The binder covers a mixed surface of helices, strands and loops on its target, a type I restriction enzyme R protein N-terminal domain-containing protein. Nonpolar side chains lie there among lysines and acidic residues. The binder is a helical minibinder of 67 residues. Every structure and outcome here is a computed prediction, and none is a laboratory measurement.

Target sequence: MELKDEIGQFAVRIKKMLPQVQSEDLTRNALVMPFIQILGFDPSEVQSEAVLDFGVKKSKKVDYTIMKDGEPTILVECKHHNDNLDIHDSRLSKYFRKTKAKYGLLTNGLVYRFYTEKMVRSKKNQEPLFEFKITDTKAAIIAKMIEDHKDYFNVDQKTNVAS

Starting binder: SEAERRVRRLLRQLRRAREAGDVDRVLEIIRQALAILAESDEPEMIRIHKRVRPLYVEDLEREIDQQ

Modelled complex:
Amino acid sequence: MELKDEIGQFAVRIKKMLPQVQSEDLTRNALVMPFIQILGFDPSEVQSEAVLDFGVKKSKKVDYTIMKDGEPTILVECKHHNDNLDIHDSRLSKYFRKTKAKYGLLTNGLVYRFYTEKMVRSKKNQEPLFEFKITDTKAAIIAKMIEDHKDYFNVDQKTNVAS
Amino acid sequence: SEAERRVRRLLRQLRRAREAGDVDRVLEIIRQALAILAESDEPEMIRIHKRVRPLYVEDLEREIDQQ
């Protein structure tokens, strides 16, 4: 199955389940983690950093760290799907000083905003490198954006998707 | 700045590539411009970034619609 087809099918499923996604914990587990896997990351490549007490996050860390070749590469912060996304009010800026990761992902499970480490360190520039909304942006466009940014993702698309 | 000059040159090339209907060239130029813009904190570069980023989606849509 091609990446655009997986994204399209997932977007349809999200639209149906969204009324039931009532917490940040459900946003992480039902919206964000499945999409990270569609991007080609094996569960062993994704470290969950959240510490939860009955769905309430107790950790000040980012939510996930995506590993590539054994190295932390992408820091992921998840918000509730109703939250606004503000890169300078995120844990990403703090955590880039503590890891070697070069990229950041800020998401509420619907909108995905991608940043380089340098962009997160910026005090003035709020613009992501690229962004999409999983339920609104055509799946073919999302797939092309991901292919255009292979260095961010585990995107030998044919190999990772087919395995 | 040198980065600003490079971006302005790319934007002139973008206009010409669009006039020529060269969709692959248009997308390449937009990607190069966005890579430079993403790393600048200068007010003018932030303003250009806000203008250019939506073009990425628009031109991707054009490419896909032509397939």

At the start, the binder's helix 2 meets target Lys118, Met119 and Asp148, and the following loop meets Ser122 and Asn125. Helix 3 runs from the target loop around Lys124 to the target helix bearing Ile141 and Met145. All residues numbered above 100 are the target's, and all replacements are in the binder. Each variant is made from the baseline, the best design so far, and compared with it.

Judged against the starting baseline, V26A/A38I confers greatly improved predicted binding. On helix 2, Ala38 rests against target Met119, whereas the larger Ile38 reaches Leu129 as well. Position 26 has no steady contact with the target before or after. Elsewhere, binder Glu63 gains a salt bridge to Lys144, and His49 loses its hydrogen bond to the Pro128 backbone. Fuller nonpolar packing at position 38 is a plausible cause, though neither replacement is tested alone. Both are carried forward.

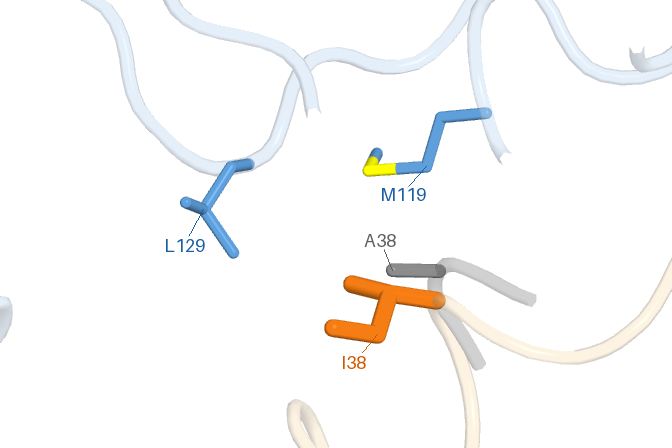
A38I beside target Met119 and Leu129, with the old side chain in gray, the new one in orange and target residues in blue. Throughout, dashed lines are the polar contacts of just the one model drawn; the text follows the consensus of the predictions, so the two can differ.

In the modelled complex, E39M/E61V binds far less favorably than the baseline. Glu39 on helix 2 pairs with target Lys118, which Met39 only grazes. On helix 3, Val61 keeps the contact with Ile141 but cannot reproduce the salt bridge from Glu61 to Lys138. Removing acidic partners from both lysines at once probably accounts for the drop.

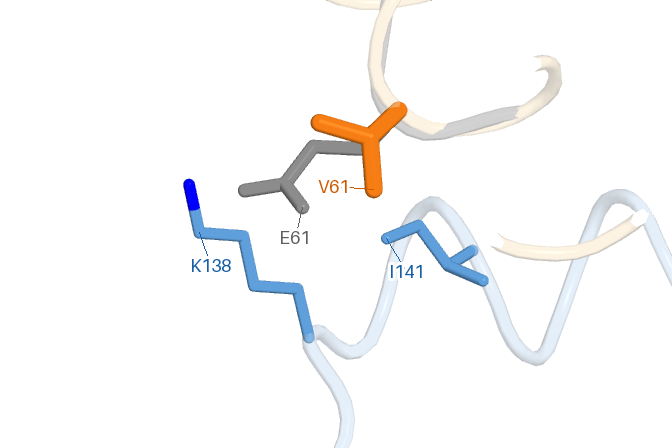
E61V beside target Lys138 and Ile141.

With S40T/L60Y, the predicted interaction is greatly weakened. In the baseline, loop residue Ser40 makes a backbone hydrogen bond with target Asn125, and Leu60 on helix 3 nestles among Ile141, Lys144 and Met145. The variant cannot be placed reliably on the target, so its contacts are unknown. Tyrosine may be too bulky for the leucine's site, or branched threonine may strain the loop.

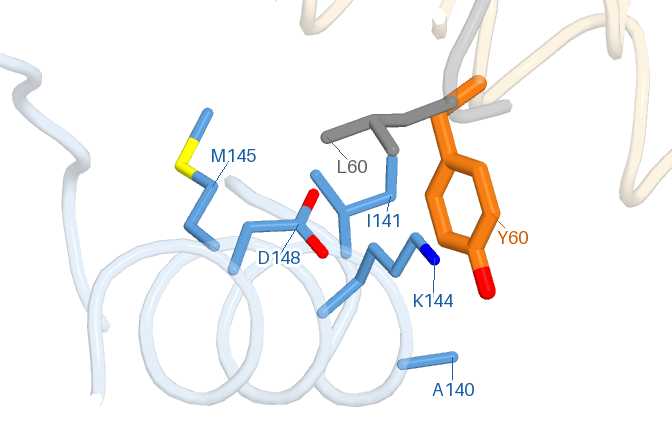
L60Y among target Ile141, Lys144 and Met145.

If the binder carries H49Y/Y56R, it is expected to bind much less strongly. Tyr56 on helix 3 lies against target Met145 and His149 and hydrogen-bonds to Asp148. Arg56 trades all this for a salt bridge to Asp148, while binder Arg31 loses its hold on that aspartate and Glu61 parts from Lys138. Tyr49 stays against Glu127 and adds a hydrogen bond to the Pro128 backbone. Lost ring packing at position 56 and competition between the arginines may outweigh such gains.

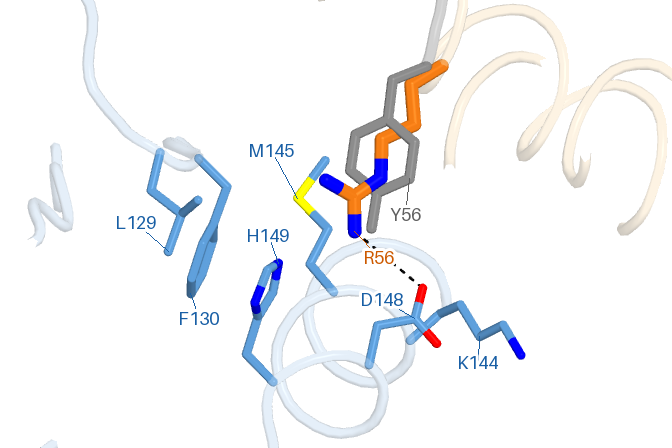
Y56R near target Met145, Asp148 and His149.

The R53K/I64F pair compromises predicted affinity. On helix 3, Lys53 keeps the arginine's salt bridges to target Glu127 and Glu131 but loses its packing against Pro128 and Glu131, which suggests that charge alone is insufficient here. Phe64 touches Ala140 and Ile141 just as isoleucine does. The nearby salt bridges from Glu61 to Lys138 and from Glu63 to Lys144 also disappear, so either replacement could be responsible.

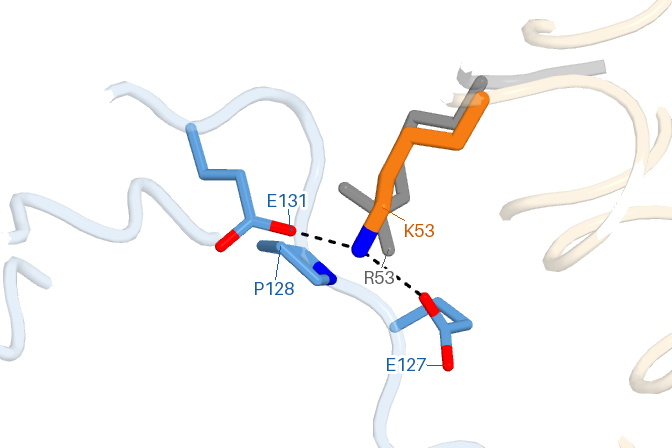
R53K beside target Glu127, Pro128 and Glu131.

Computed binding with Y56R/E61W worsens sharply, and no trustworthy arrangement of the complex emerges. The replacements remove the tyrosine ring that covers target Met145 and His149, along with the carboxylate that pairs with Lys138. Arg56 has now fared badly with different partners, which points toward a need for the tyrosine without isolating it.

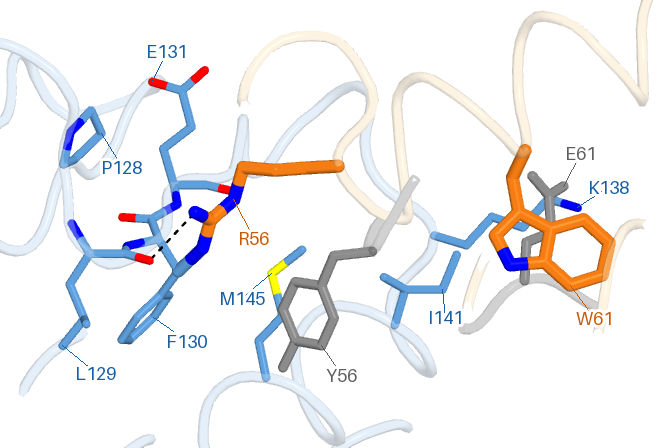
Y56R/E61W with target Phe130, Lys138, Ile141 and Met145.

Relative to the baseline, R31N/S40T confers diminished predicted binding. Arg31 reaches from helix 2 to lie against target Asp148 and form a salt bridge, while the shorter, neutral Asn31 hardly meets it. In the loop, Thr40 only brushes Asn125, without the backbone hydrogen bond seen with serine. Either lost polar contact could contribute.

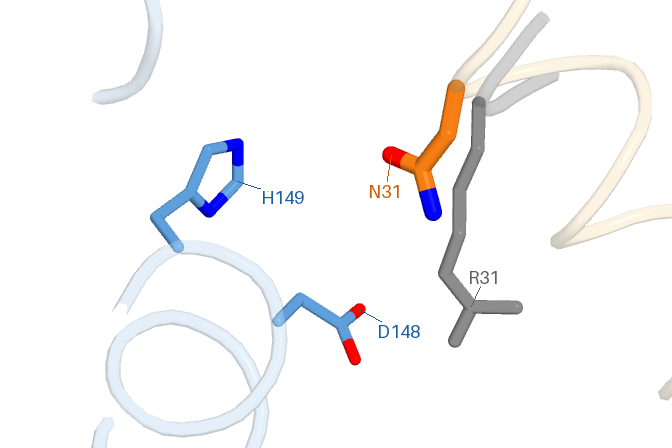
R31N near target Asp148 and His149.

The S40N/I46S variant is modelled to bind less favorably than the baseline. Asn40 also gives up the backbone hydrogen bond with target Asn125. Early in helix 3, Ile46 leans on Lys124 and Asn125, whereas the small, polar Ser46 just skims them and Glu127. Together the replacements seem to loosen the grip on this target loop.

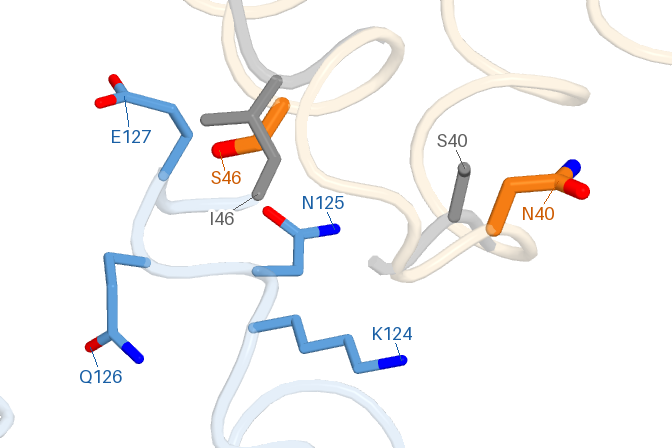
S40N/I46S along the target stretch from Lys124 to Glu127.

In the D41H/L60I variant, the computed interaction is much weaker. His41 remains against target Ser122 but lacks the hydrogen bond that Asp41 makes from the binder's loop. Ile60 retains Ile141 and Lys144 as neighbors and loses Met145. Isoleucine branches closer to the backbone than leucine and favors helices less, so shape may matter at position 60, although its effect cannot be separated from that of His41.

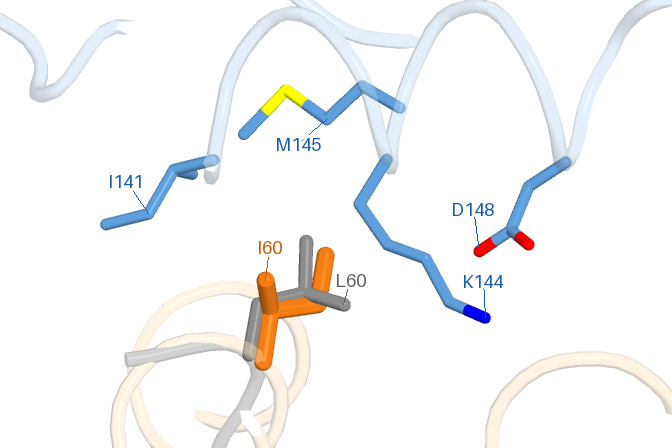
L60I beside target Ile141, Lys144 and Met145.

With R53E/Y56F, the binder is expected to bind far less strongly. Its position on the target is uncertain, so any explanation rests on the baseline's contacts. Glu53 would bring a negative charge toward target Glu127 and Glu131, the arginine's partners, and probably be repelled. Phe56 keeps an aromatic ring but has no hydroxyl to offer Asp148.

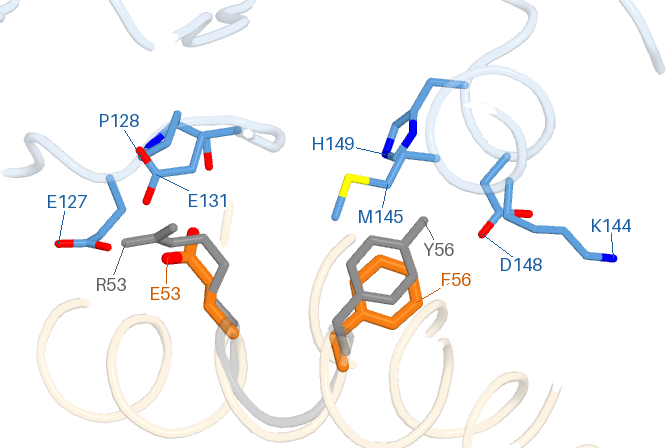
R53E/Y56F laid onto the baseline's pose, near target Glu127, Glu131, Met145 and Asp148.

The D41M/R53Y pair boosts predicted affinity. Met41 leaves target Ser122 to lie against Lys118 and Met119. Tyr53 gives up the salt bridges to Glu127 and Glu131, settles against Phe130 and hydrogen-bonds to the Glu131 backbone. The binder also shifts: Glu42 takes over from Glu39 as the partner of Lys118, Ile46 moves from Lys124 and Asn125 to Met119, and His49 gains a hydrogen bond to the Leu129 backbone. Nonpolar packing and backbone bonds appear to more than repay the lost charge pairs, though the share of each replacement is unknown. This variant becomes the baseline, with V26A/A38I retained.

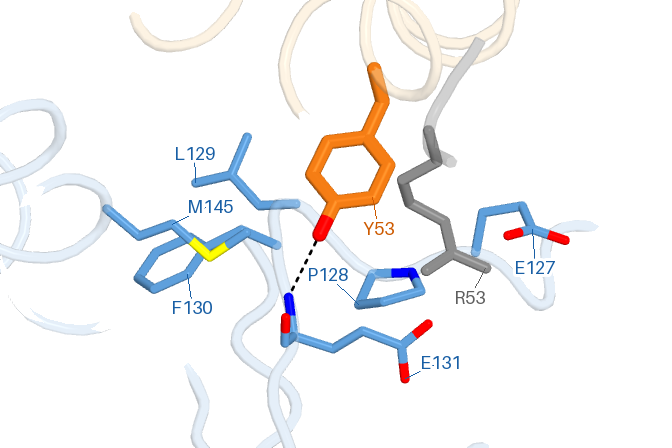
R53Y beside target Glu127, Phe130 and Glu131.

Predicted binding with Y56N/E61F worsens greatly, and the binder finds no dependable placement. In the new baseline, Tyr56 contacts target Met145, Asp148 and His149 and still hydrogen-bonds to the aspartate. Asparagine is probably too short to do the same. Glu61 now only grazes Ile141, so it has little direct contact to lose, but a bulky Phe61 could carry a cost of its own.

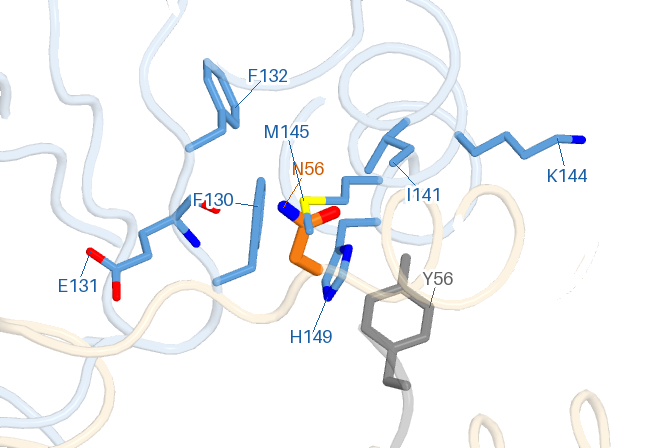
Y56N laid onto the baseline's pose, near target Phe130, Met145 and His149.

Against the baseline, E42P/V57K confers severely diminished binding in the prediction, which leaves the geometry of the complex unresolved. Pro42 removes the charge that pairs with target Lys118 and restricts the loop backbone. On helix 3, Val57 sits at the fringe of Met145, where lysine would put a charge near nonpolar surface. Either change might unseat the binder.

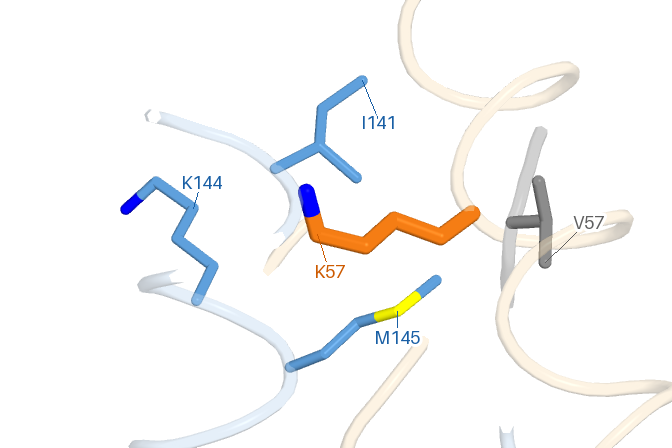
V57K laid onto the baseline's pose, near target Ile141, Lys144 and Met145.

In the computed complex, I38N/I46M binds far less favorably than the baseline. Ile38 sits against target Tyr103 and Leu129, while Asn38 sets a polar amide against Met119 and Leu129, likely a poor match. Met46 moves off Met119 to Lys124 and Gln126. Binder Glu42 loses Lys118 and His49 loses Leu129, and new contacts elsewhere, including Leu60 with Ile141, apparently do not compensate.

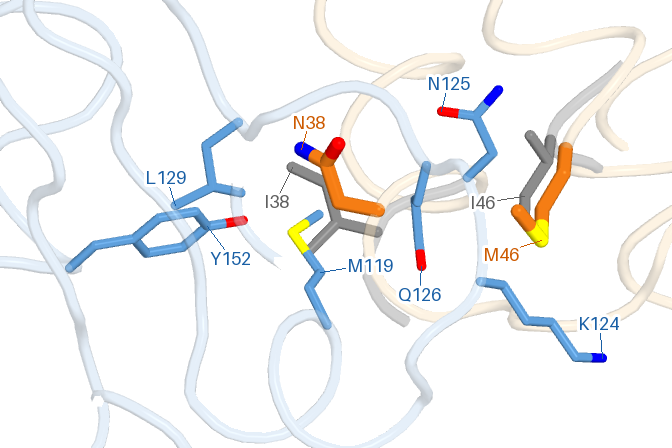
I38N/I46M near target Met119, Lys124, Gln126 and Leu129, with the old binder laid onto the new pose.

With R31N/I46Y, the modelled interaction is greatly weakened. Asn31 scarcely reaches target Asp148, so the arginine's salt bridge and packing are gone. Tyr46 lies against Asn125 instead of Met119, perhaps because the ring does not fit the isoleucine's space. The losses extend to both ends of the interface, as Glu42 separates from Lys118 and Ile64 from Lys144.

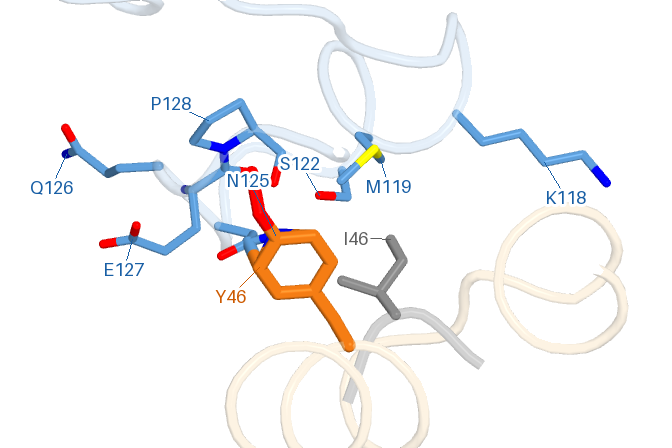
I46Y near target Lys118, Met119 and Asn125.

Given I38A/E63A, the binder is predicted to bind less strongly. Ala38 loses target Tyr103 and makes only glancing contact with Thr116, Met119 and Leu129. On helix 3, Ala63 cannot form the glutamate's salt bridge to Lys144. Ile46 also drifts from Met119 to Lys124 and Gln126, and the bonds from Glu42 to Lys118 and from His49 to Leu129 lapse. This fits a need for nonpolar bulk at position 38, though the missing charge may count too.

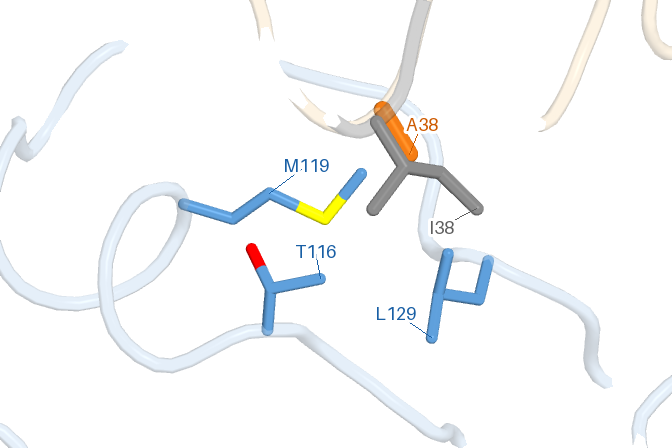
I38A near target Thr116, Met119 and Leu129, with the old binder laid onto the new pose.

The R31N/I64F pair lowers computed affinity. Here Asn31 manages a hydrogen bond to target Asp148 in place of the arginine's salt bridge. Phe64 keeps the contacts with Ala140 and Lys144 and, like Leu60, picks up Ile141, but Glu63 no longer pairs with Lys144. The added packing seems not to make up for the lost charge pairs.

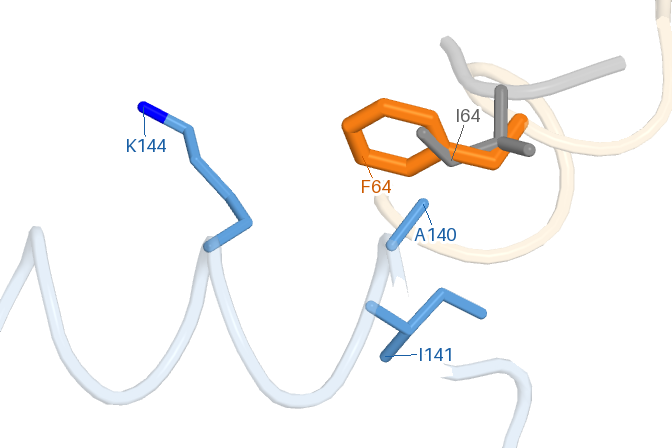
I64F beside target Ala140, Ile141 and Lys144.

The best design overall carries V26A/A38I/D41M/R53Y. It is predicted to bind far better than the start, and its interface is modelled with confidence.

Final binder: SEAERRVRRLLRQLRRAREAGDVDRALEIIRQALAILIESMEPEMIRIHKRVYPLYVEDLEREIDQQ

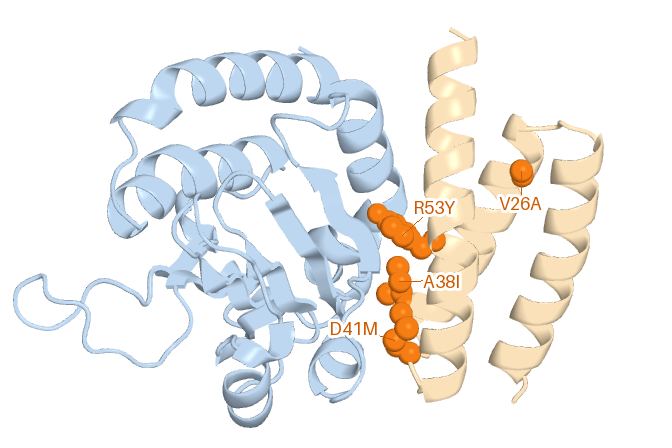
The whole final complex, with the target in pale blue, the binder in pale orange and side chains that differ from the start as orange spheres.

For this target, the predictions favor nonpolar side chains around Tyr103, Met119 and Leu129, supplied by binder Ile38, Met41 and Ile46. Along the target strand, they favor side chains that both pack and hydrogen-bond to backbone, with His49 at Leu129 and Tyr53 at Phe130 and Glu131. Against the target helix, they favor the ring and hydroxyl of Tyr56 and the aliphatic Leu60 and Ile64. Complementary charges complete the interface: binder Arg31 with Asp148, Glu42 with Lys118, Glu63 with Lys144 and Asp65 with Lys138.

Because the replacements come in pairs, preferences at single positions remain inferences. The predictions disfavor small or polar residues at 38, exchanging Ile46, Tyr56 or Leu60, shortening Arg31, and putting phenylalanine at 64. They also disfavor variants with threonine or asparagine at 40, proline at 42 or lysine at 57, and those that strip the target's lysines of acidic partners or face its glutamates with an acid at 53.